The target is MipZ, an ATPase that helps position the bacterial division plane. The sequence used here, from Enterobacteriaceae, may represent just one domain.

Target sequence: MAILAVGNGKGGVGKTTTSFNIVCELKPQRVIDIDISGGISICNNFRDDGKKLPITIPQTTEELIELLKTGDEPDSLVIVDCGGFDSQFTRIALAAADLIIAPTNETFFDLVGAREFNQTLQEISQQVGREIYGHMFFCKVPASKKHYPNMQDMVEHSTNLKLLESRVSALNEHHINQFRGLGVTELPATAYSRAGKEIRALCAEIKSLLQHQ

Starting minibinder, 68 residues: MFDWSAVFAPDDDEEIYRKARKYLNLRIGRVYLLVFTLNANTDKNRRIVEVLKRAVREHEKEEARARQ

This is the structural model for those sequences.
Amino acid sequence: MAILAVGNGKGGVGKTTTSFNIVCELKPQRVIDIDISGGISICNNFRDDGKKLPITIPQTTEELIELLKTGDEPDSLVIVDCGGFDSQFTRIALAAADLIIAPTNETFFDLVGAREFNQTLQEISQQVGREIYGHMFFCKVPASKKHYPNMQDMVEHSTNLKLLESRVSALNEHHINQFRGLGVTELPATAYSRAGKEIRALCAEIKSLLQHQ
Amino acid sequence: MFDWSAVFAPDDDEEIYRKARKYLNLRIGRVYLLVFTLNANTDKNRRIVEVLKRAVREHEKEEARARQ
Repeated sequence: MAILAVGNGKGGVGKTTTSFNIVCELKPQRVIDIDISGGISICNNFRDDGKKLPITIPQTTEELIELLKTGDEPDSLVIVDCGGFDSQFTRIALAAADLIIAPTNETFFDLVGAREFNQTLQEISQQVGREIYGHMFFCKVPASKKHYPNMQDMVEHSTNLKLLESRVSALNEHHINQFRGLGVTELPATAYSRAGKEIRALCAEIKSLLQHQ
Repeated sequence: MFDWSAVFAPDDDEEIYRKARKYLNLRIGRVYLLVFTLNANTDKNRRIVEVLKRAVREHEKEEARARQ
């Protein structure tokens, strides 16, 4: 039983593509789409009718809370695709989550976003009486680049941020199956590519963190 | 607009405190407390928030002690 929240990234960071690939790999019992763009719900519309992912867009706070309660069921996984931090829906999802992940790159606006995210997590932690951590991961980055000292420094010196080992490279395979409404790991041609391996590694890291907390 | 005060009404401060301490042991109970805090815009709701803040502080002490 678990709730995974995928935090909002800056535009162009690849959150929608990565969130959809995570959902397709982890196969949760429920997906809650609270990103105003609705990108993962759009991808889902392209799936065959018998293979739709269980994605719901809540219309009210009450509906969101009822959907989150399904994460308390045995052997259930709920994934929430989050929007902006000024949203009450996003703050509710962050407070309910067992694990929070958020894509980032290395731009100045990614650094500003990470600082704001840390402040939001600090506020929620004080409101619910426990420390809540956001687990950042590099997303849509060059496959060959390994060092991101500014963001790594920011995360290391942030009270409520952590950094995942896994990274998601800027590879076309991450999104080429979206025309069919499929994730990178759902077809053999992409499942064993570097992109497919990256998503499986990220999902394995997610599962490991959920098992230990 | 949803009125979360119904979760705690008509309880007195001691009963609100006990419910809050129980809710903080549950994932979704923490969500209810967050939502109530974010929407506390009347004098009645603000008084309930002060009781909830006391419950949260005591819960945090217990969580900190358990980590030691």

The site on MipZ is mostly helical. It combines hydrophobic residues (I3, I65, I92, A96, V128) with acidic (E62, E66, D72, D98), basic (K69, R91, R130) and uncharged polar ones (T61, Q88, Q127). All structures and outcomes here are computed predictions, untested by experiment.

Each mutant is made from, and compared with, the best design so far, called the template. The first template is the starting binder, which has no reliable placement on the target.

## Mutant 1

Q: Can you tell me whether S5A/E60A improves or worsens binding to the target?

A: It greatly improves predicted binding and becomes the template. The binder now has a defined pose, with its A60 against target G129, while its A5 makes no lasting contact. Alanine favors helices and may stabilize both segments, but neither substitution is tested alone.

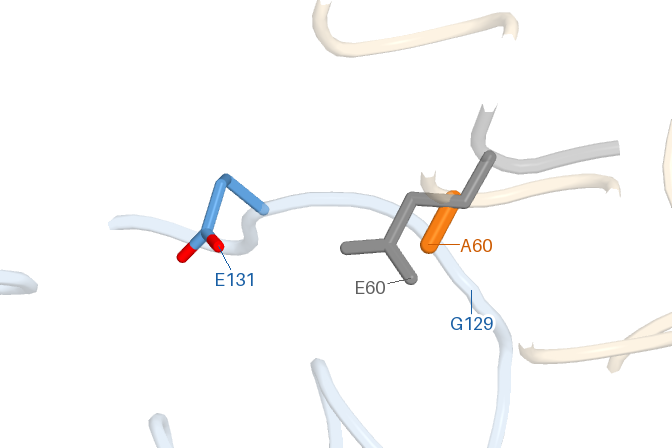
E60A beside target G129 and E131, with the old side chain gray, the new one orange and target residues blue. The close-ups each come from a single predicted structure, whose polar contacts are dashed; the text goes by what most predictions agree on, which may be fewer bonds.

## Mutant 2

Q: Does W4N/L24W improve binding, or is it a liability?

A: It improves modelled binding, and both substitutions carry forward. Binder position 4 gains contact with target E62, while position 24 leaves target V128. Binder helix 4 also leaves target G129 and R130, as binder N25, L34 and T37 engage target D72, V128 and Q127, respectively. This shift may matter more than either new side chain.

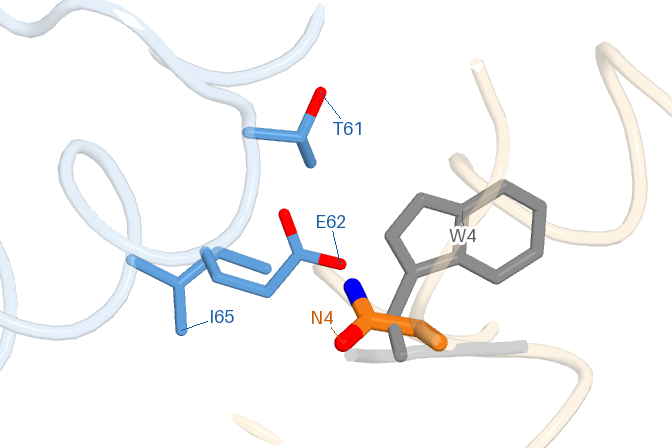
W4N near target T61, E62 and I65, with the old binder laid onto the new pose.

## Mutant 3

Q: Would you keep the R27Y/R30Q variant or drop it?

A: Drop it; predicted binding suffers badly, and no reliable pose remains. In the template, binder R27 forms salt bridges with target D72 and D98 and a hydrogen bond to the backbone of target A96. Binder R30 rests against target V128 and R130. Tyrosine cannot replace those salt bridges, a plausible cause, although R30Q may contribute.

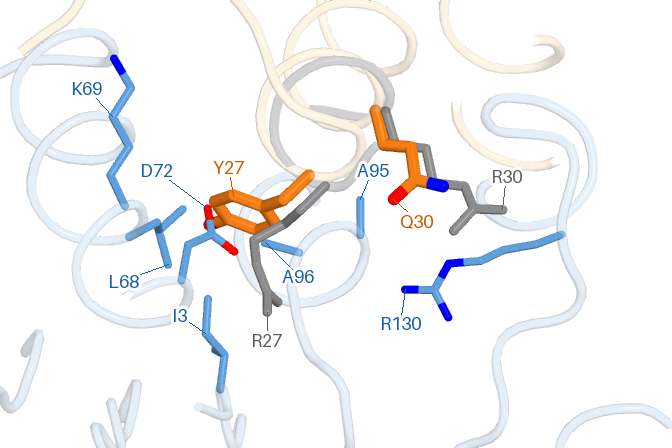
R27Y/R30Q laid onto the earlier pose, near target I3, D72, A96 and R130.

## Mutant 4

Q: Can you tell me whether G29A/Y32W improves or worsens binding?

A: It improves predicted binding and becomes the template. Where binder Y32 touches target I65, the larger W32 also reaches target E62. Binder R27 and I28 add packing against target D72 and I65, respectively. Binder A29 makes no stable contact but may stiffen helix 3, so either substitution could be responsible.

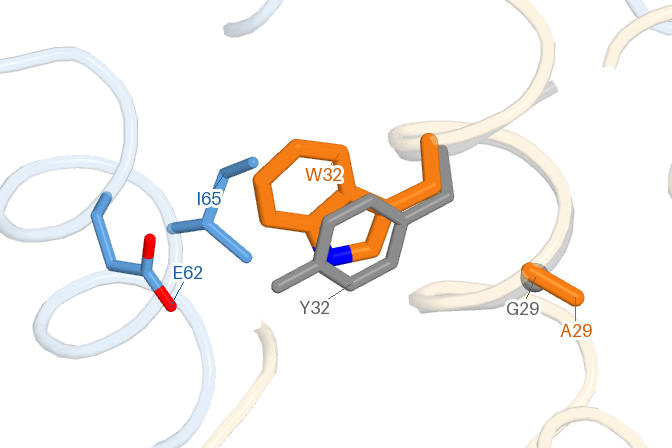
G29A/Y32W with target E62 and I65.

## Mutant 5

Q: Does N4H/R27Y improve binding, or is it a liability?

A: It's a severe predicted liability, and the binder can no longer be placed with confidence. Binder N4 only grazes the target in the template, so losing the salt bridges of binder R27 is the likelier cause.

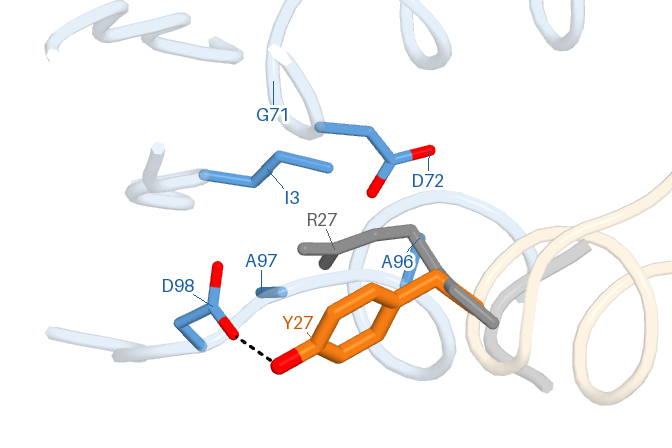
R27Y with target I3, D72, A96 and D98.

## Mutant 6

Q: Would you keep R27S/L38M or drop it?

A: Drop it; computed binding is far weaker. Binder M38 retains the leucine's contacts with target Q88 and R91. Binder S27, however, merely brushes target A96, and binder N25 loses its hydrogen bond to target D72. Short, uncharged serine appears unable to serve this acidic patch.

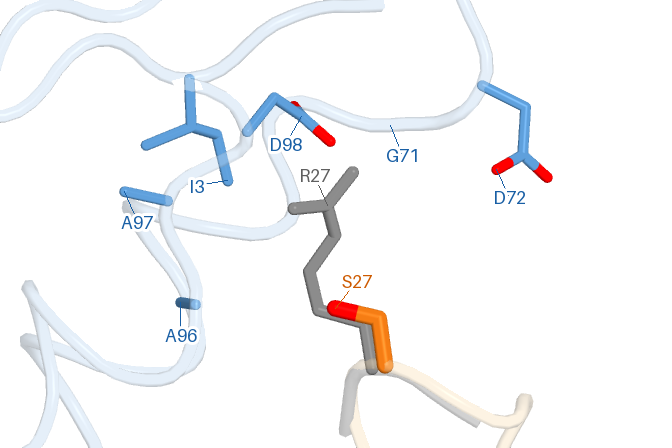
R27S with target I3, D72, A96 and D98.

## Mutant 7

Q: Can you tell me whether N4Y/L34W improves or worsens binding?

A: It worsens predicted binding sharply, despite new contacts. Binder Y4 hydrogen-bonds to target T61 and Q88. Binder W34 reaches target A95, E123 and I124 and bonds to the backbone of target R91, but gives up the leucine's packing on target I92 and V128. Binder R27 also stops packing against target A96. The bulkier rings may unseat the binder, though the contacts do not clearly explain the loss.

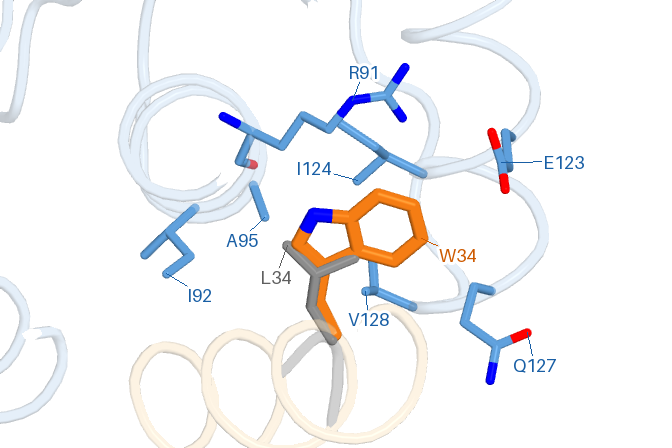
L34W among target R91, I92, A95, I124 and V128.

## Mutant 8

Q: Does R30L/V31R improve binding, or is it a liability?

A: It's a major liability in the prediction, leaving no dependable pose. Binder V31 sits against target I65 and A96, a hydrophobic spot that probably cannot accommodate a long, charged arginine. Leucine also lacks the polar tip with which binder R30 can hydrogen-bond to the backbone of target V128.

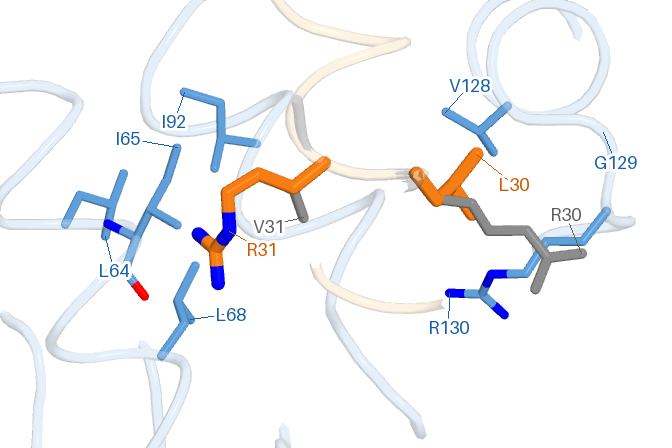
R30L/V31R laid onto the earlier pose, near target I65, I92, V128 and R130.

## Mutant 9

Q: Would you keep I28V/V35G or drop it?

A: Drop it; predicted binding suffers. Binder V28 still touches target K69 but no longer reaches I65, and binder G35 loses the valine's contacts with target T61 and I92. Binder F2 picks up target T61, apparently too little compensation. Glycine may also loosen the helix.

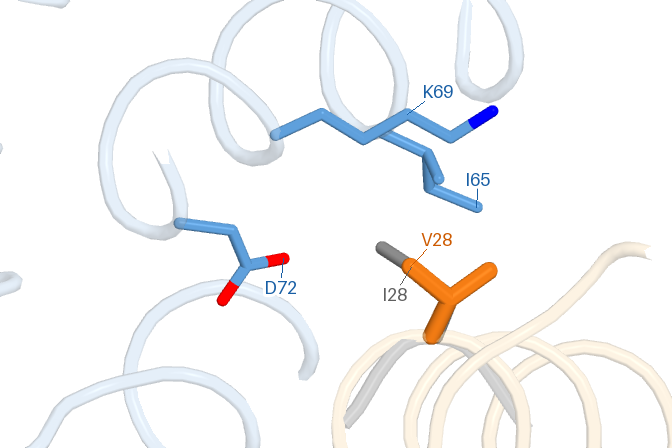
I28V with target I65, K69 and D72.

## Mutant 10

Q: Can you tell me whether W32Y/L33Y improves or worsens binding?

A: It worsens modelled binding. Binder Y32 keeps target I65 but loses E62, while binder position 33 only skims target Q127 and V128 with either side chain. Binder I28, L34 and L38 also lose some packing. This fits a preference for tryptophan at position 32 without isolating it.

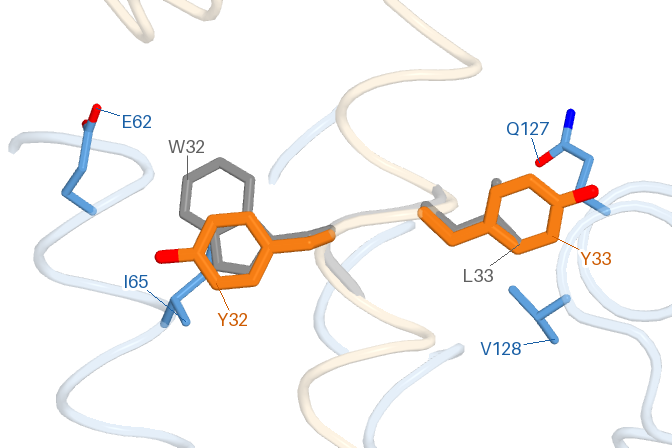
W32Y/L33Y with target E62, I65, Q127 and V128.

## Mutant 11

Q: Does R30K/V56S improve binding, or is it a liability?

A: It's a large predicted liability. Binder K30 preserves the backbone hydrogen bond to target V128 while leaving target R130, and binder position 56 stays marginal. Binder I28 and L38 lose target I65 and R91, respectively. These modest changes hardly explain the size of the drop; serine might destabilize the binder's own fold.

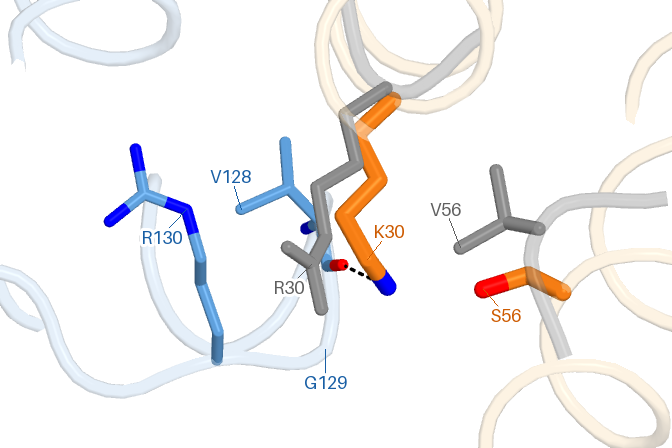
R30K/V56S with target V128, G129 and R130.

## Mutant 12

Q: Would you keep R27S/R30Y or drop it?

A: Drop it; expected binding falls steeply, and the pose becomes uncertain. The substitutions remove both the arginine that pairs with target D72 and D98 and the one that bonds to target V128, probably releasing two attachment points together.

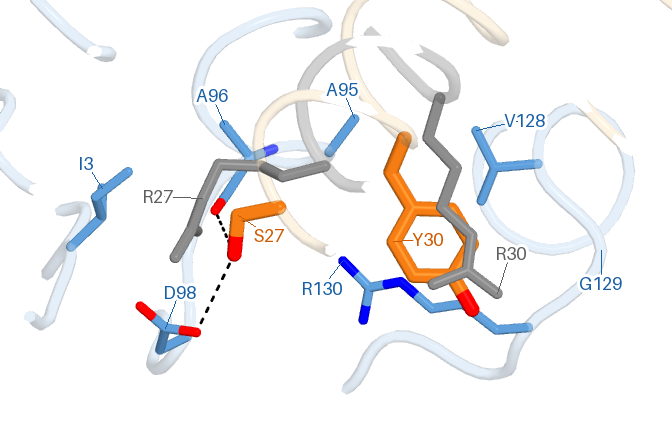
R27S/R30Y with target A96, D98, V128 and R130.

## Mutant 13

Q: Can you tell me whether N4W/W24L improves or worsens binding?

A: It improves predicted binding and becomes the template. Where binder N4 hardly reaches the target, W4 lies against target E62, I65, E66 and K69 and hydrogen-bonds to E66. Binder M1 gains target E62, binder L38 loses target R91, and position 24 has no stable contact either way.

This reverses mutant 2, yet both steps are favorable. The template now contains G29A/Y32W, which may help position W4 where its broad ring is useful.

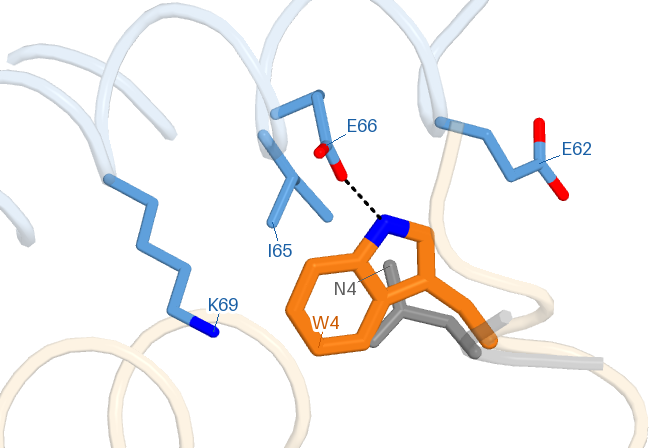
N4W with target E62, I65, E66 and K69.

## Mutant 14

Q: Does W4A/L34N improve binding, or is it a liability?

A: It's a serious liability for computed binding, with no trustworthy pose. Alanine removes the ring of binder W4, while polar asparagine replaces a leucine nestled among target R91, I92, Q127 and V128. Lost hydrophobic packing at either position could account for the result.

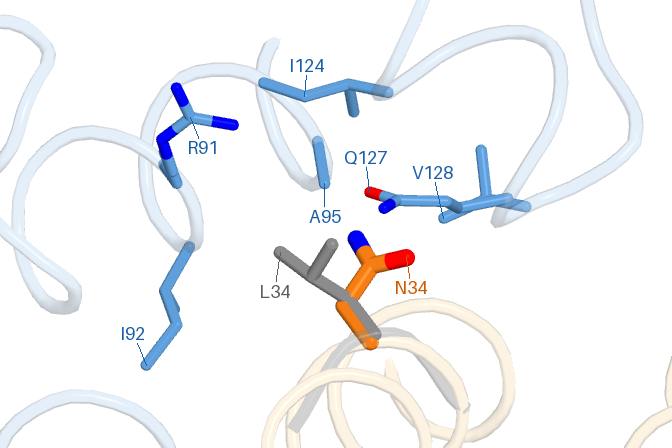
L34N laid onto the earlier pose, near target R91, I92, Q127 and V128.

## Mutant 15

Q: Would you keep W4Y/A9S or drop it?

A: Either way; predicted binding is about the same, so the template stays. Binder Y4 loses target E62 and K69 but retains packing on I65 and E66, along with the hydrogen bond. Binder position 9 remains off the interface. Tyrosine, another aromatic hydrogen-bond donor, seems adequate here.

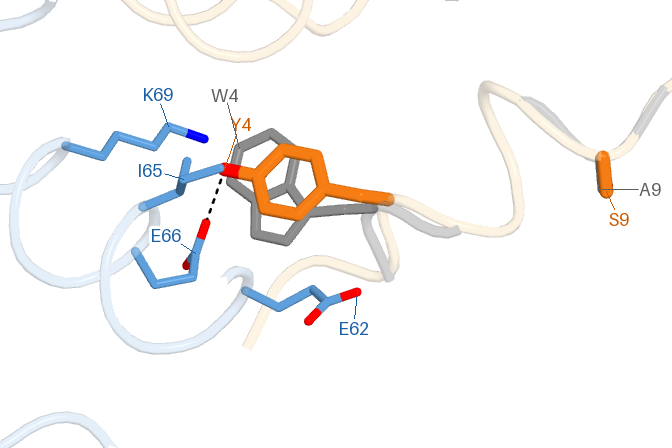
W4Y/A9S with target E62, I65, E66 and K69.

## Mutant 16

Q: Can you tell me whether R27V/N39M improves or worsens binding?

A: It greatly worsens predicted binding. Binder V27 touches target A96 but makes no salt bridges, and binder M39 loses the asparagine's hydrogen bond to target Q88. Binder V31 gains target I92 as V35 loses target T61. Hydrophobic replacements appear ill suited to these polar partners.

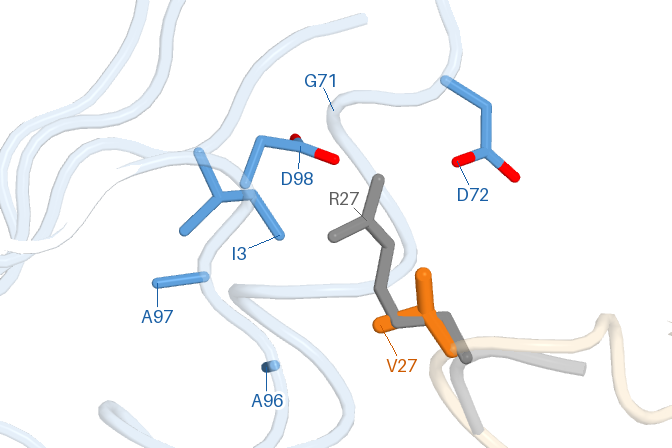
R27V with target I3, D72, A96 and D98.

## Mutant 17

Q: Does N25R/L33P improve binding, or is it a liability?

A: It's a heavy predicted liability, and no convincing pose emerges. In the template, binder N25 hydrogen-bonds to target D72 and binder L33 touches target V128. Proline probably disrupts helix 3, which carries most of the interface, so this says little about arginine at position 25.

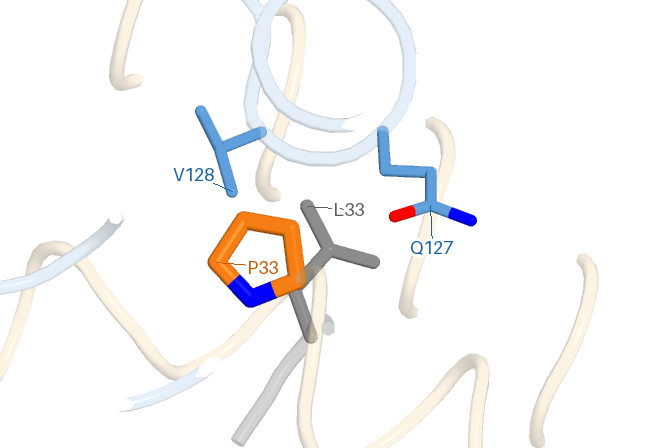
L33P with target Q127 and V128.

## Mutant 18

Q: Would you keep Y23W/R27K or drop it?

A: Drop it; modelled binding is much poorer, and the binder's placement is unresolved. Binder Y23 has no persistent target contact. Lysine keeps the charge of binder R27 but lacks its branched guanidinium group, which may be needed to engage target D72, D98 and A96 together. An effect of Y23W on the fold remains possible.

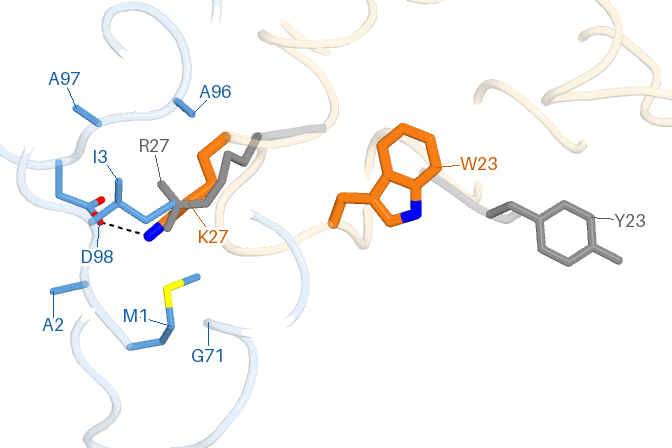
Y23W/R27K with target I3, G71, A96 and D98.

## What the target wants

The best design overall is mutant 13, predicted to bind far better than the start and with a confidently modelled interface. Its net substitutions are S5A/G29A/Y32W/E60A.

Final sequence: MFDWAAVFAPDDDEEIYRKARKYLNLRIARVWLLVFTLNANTDKNRRIVEVLKRAVREHAKEEARARQ

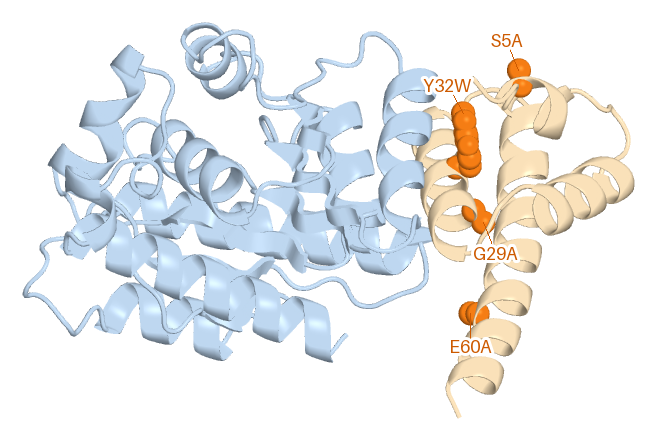
The whole final complex, with the target pale blue, the binder pale orange and side chains that differ from the start as orange spheres.

The predictions favor an interface built on binder helix 3, with arginine at position 27 facing target D72 and D98. Every mutant that replaces it fares far worse, even with lysine, although each carries a second substitution.

Along that helix, they favor aliphatic side chains of moderate size: binder I28 and V31 against target I65, binder L34 against target I92 and V128, and binder V35 against target T61 and I92. Aromatic rings suit the target surface around E62, I65 and E66, with tryptophan at binder position 32 and tryptophan or tyrosine at position 4. The favored design also keeps hydrogen bonds from binder N25, R30 and N39 to target D72, the V128 backbone and Q88, respectively, though their individual value is untested.

The predictions argue against proline or glycine within helix 3, a charge at binder position 31, and a bulky or polar residue at position 34. They also give no reason to pursue extra contacts at the expense of the existing hydrophobic fit.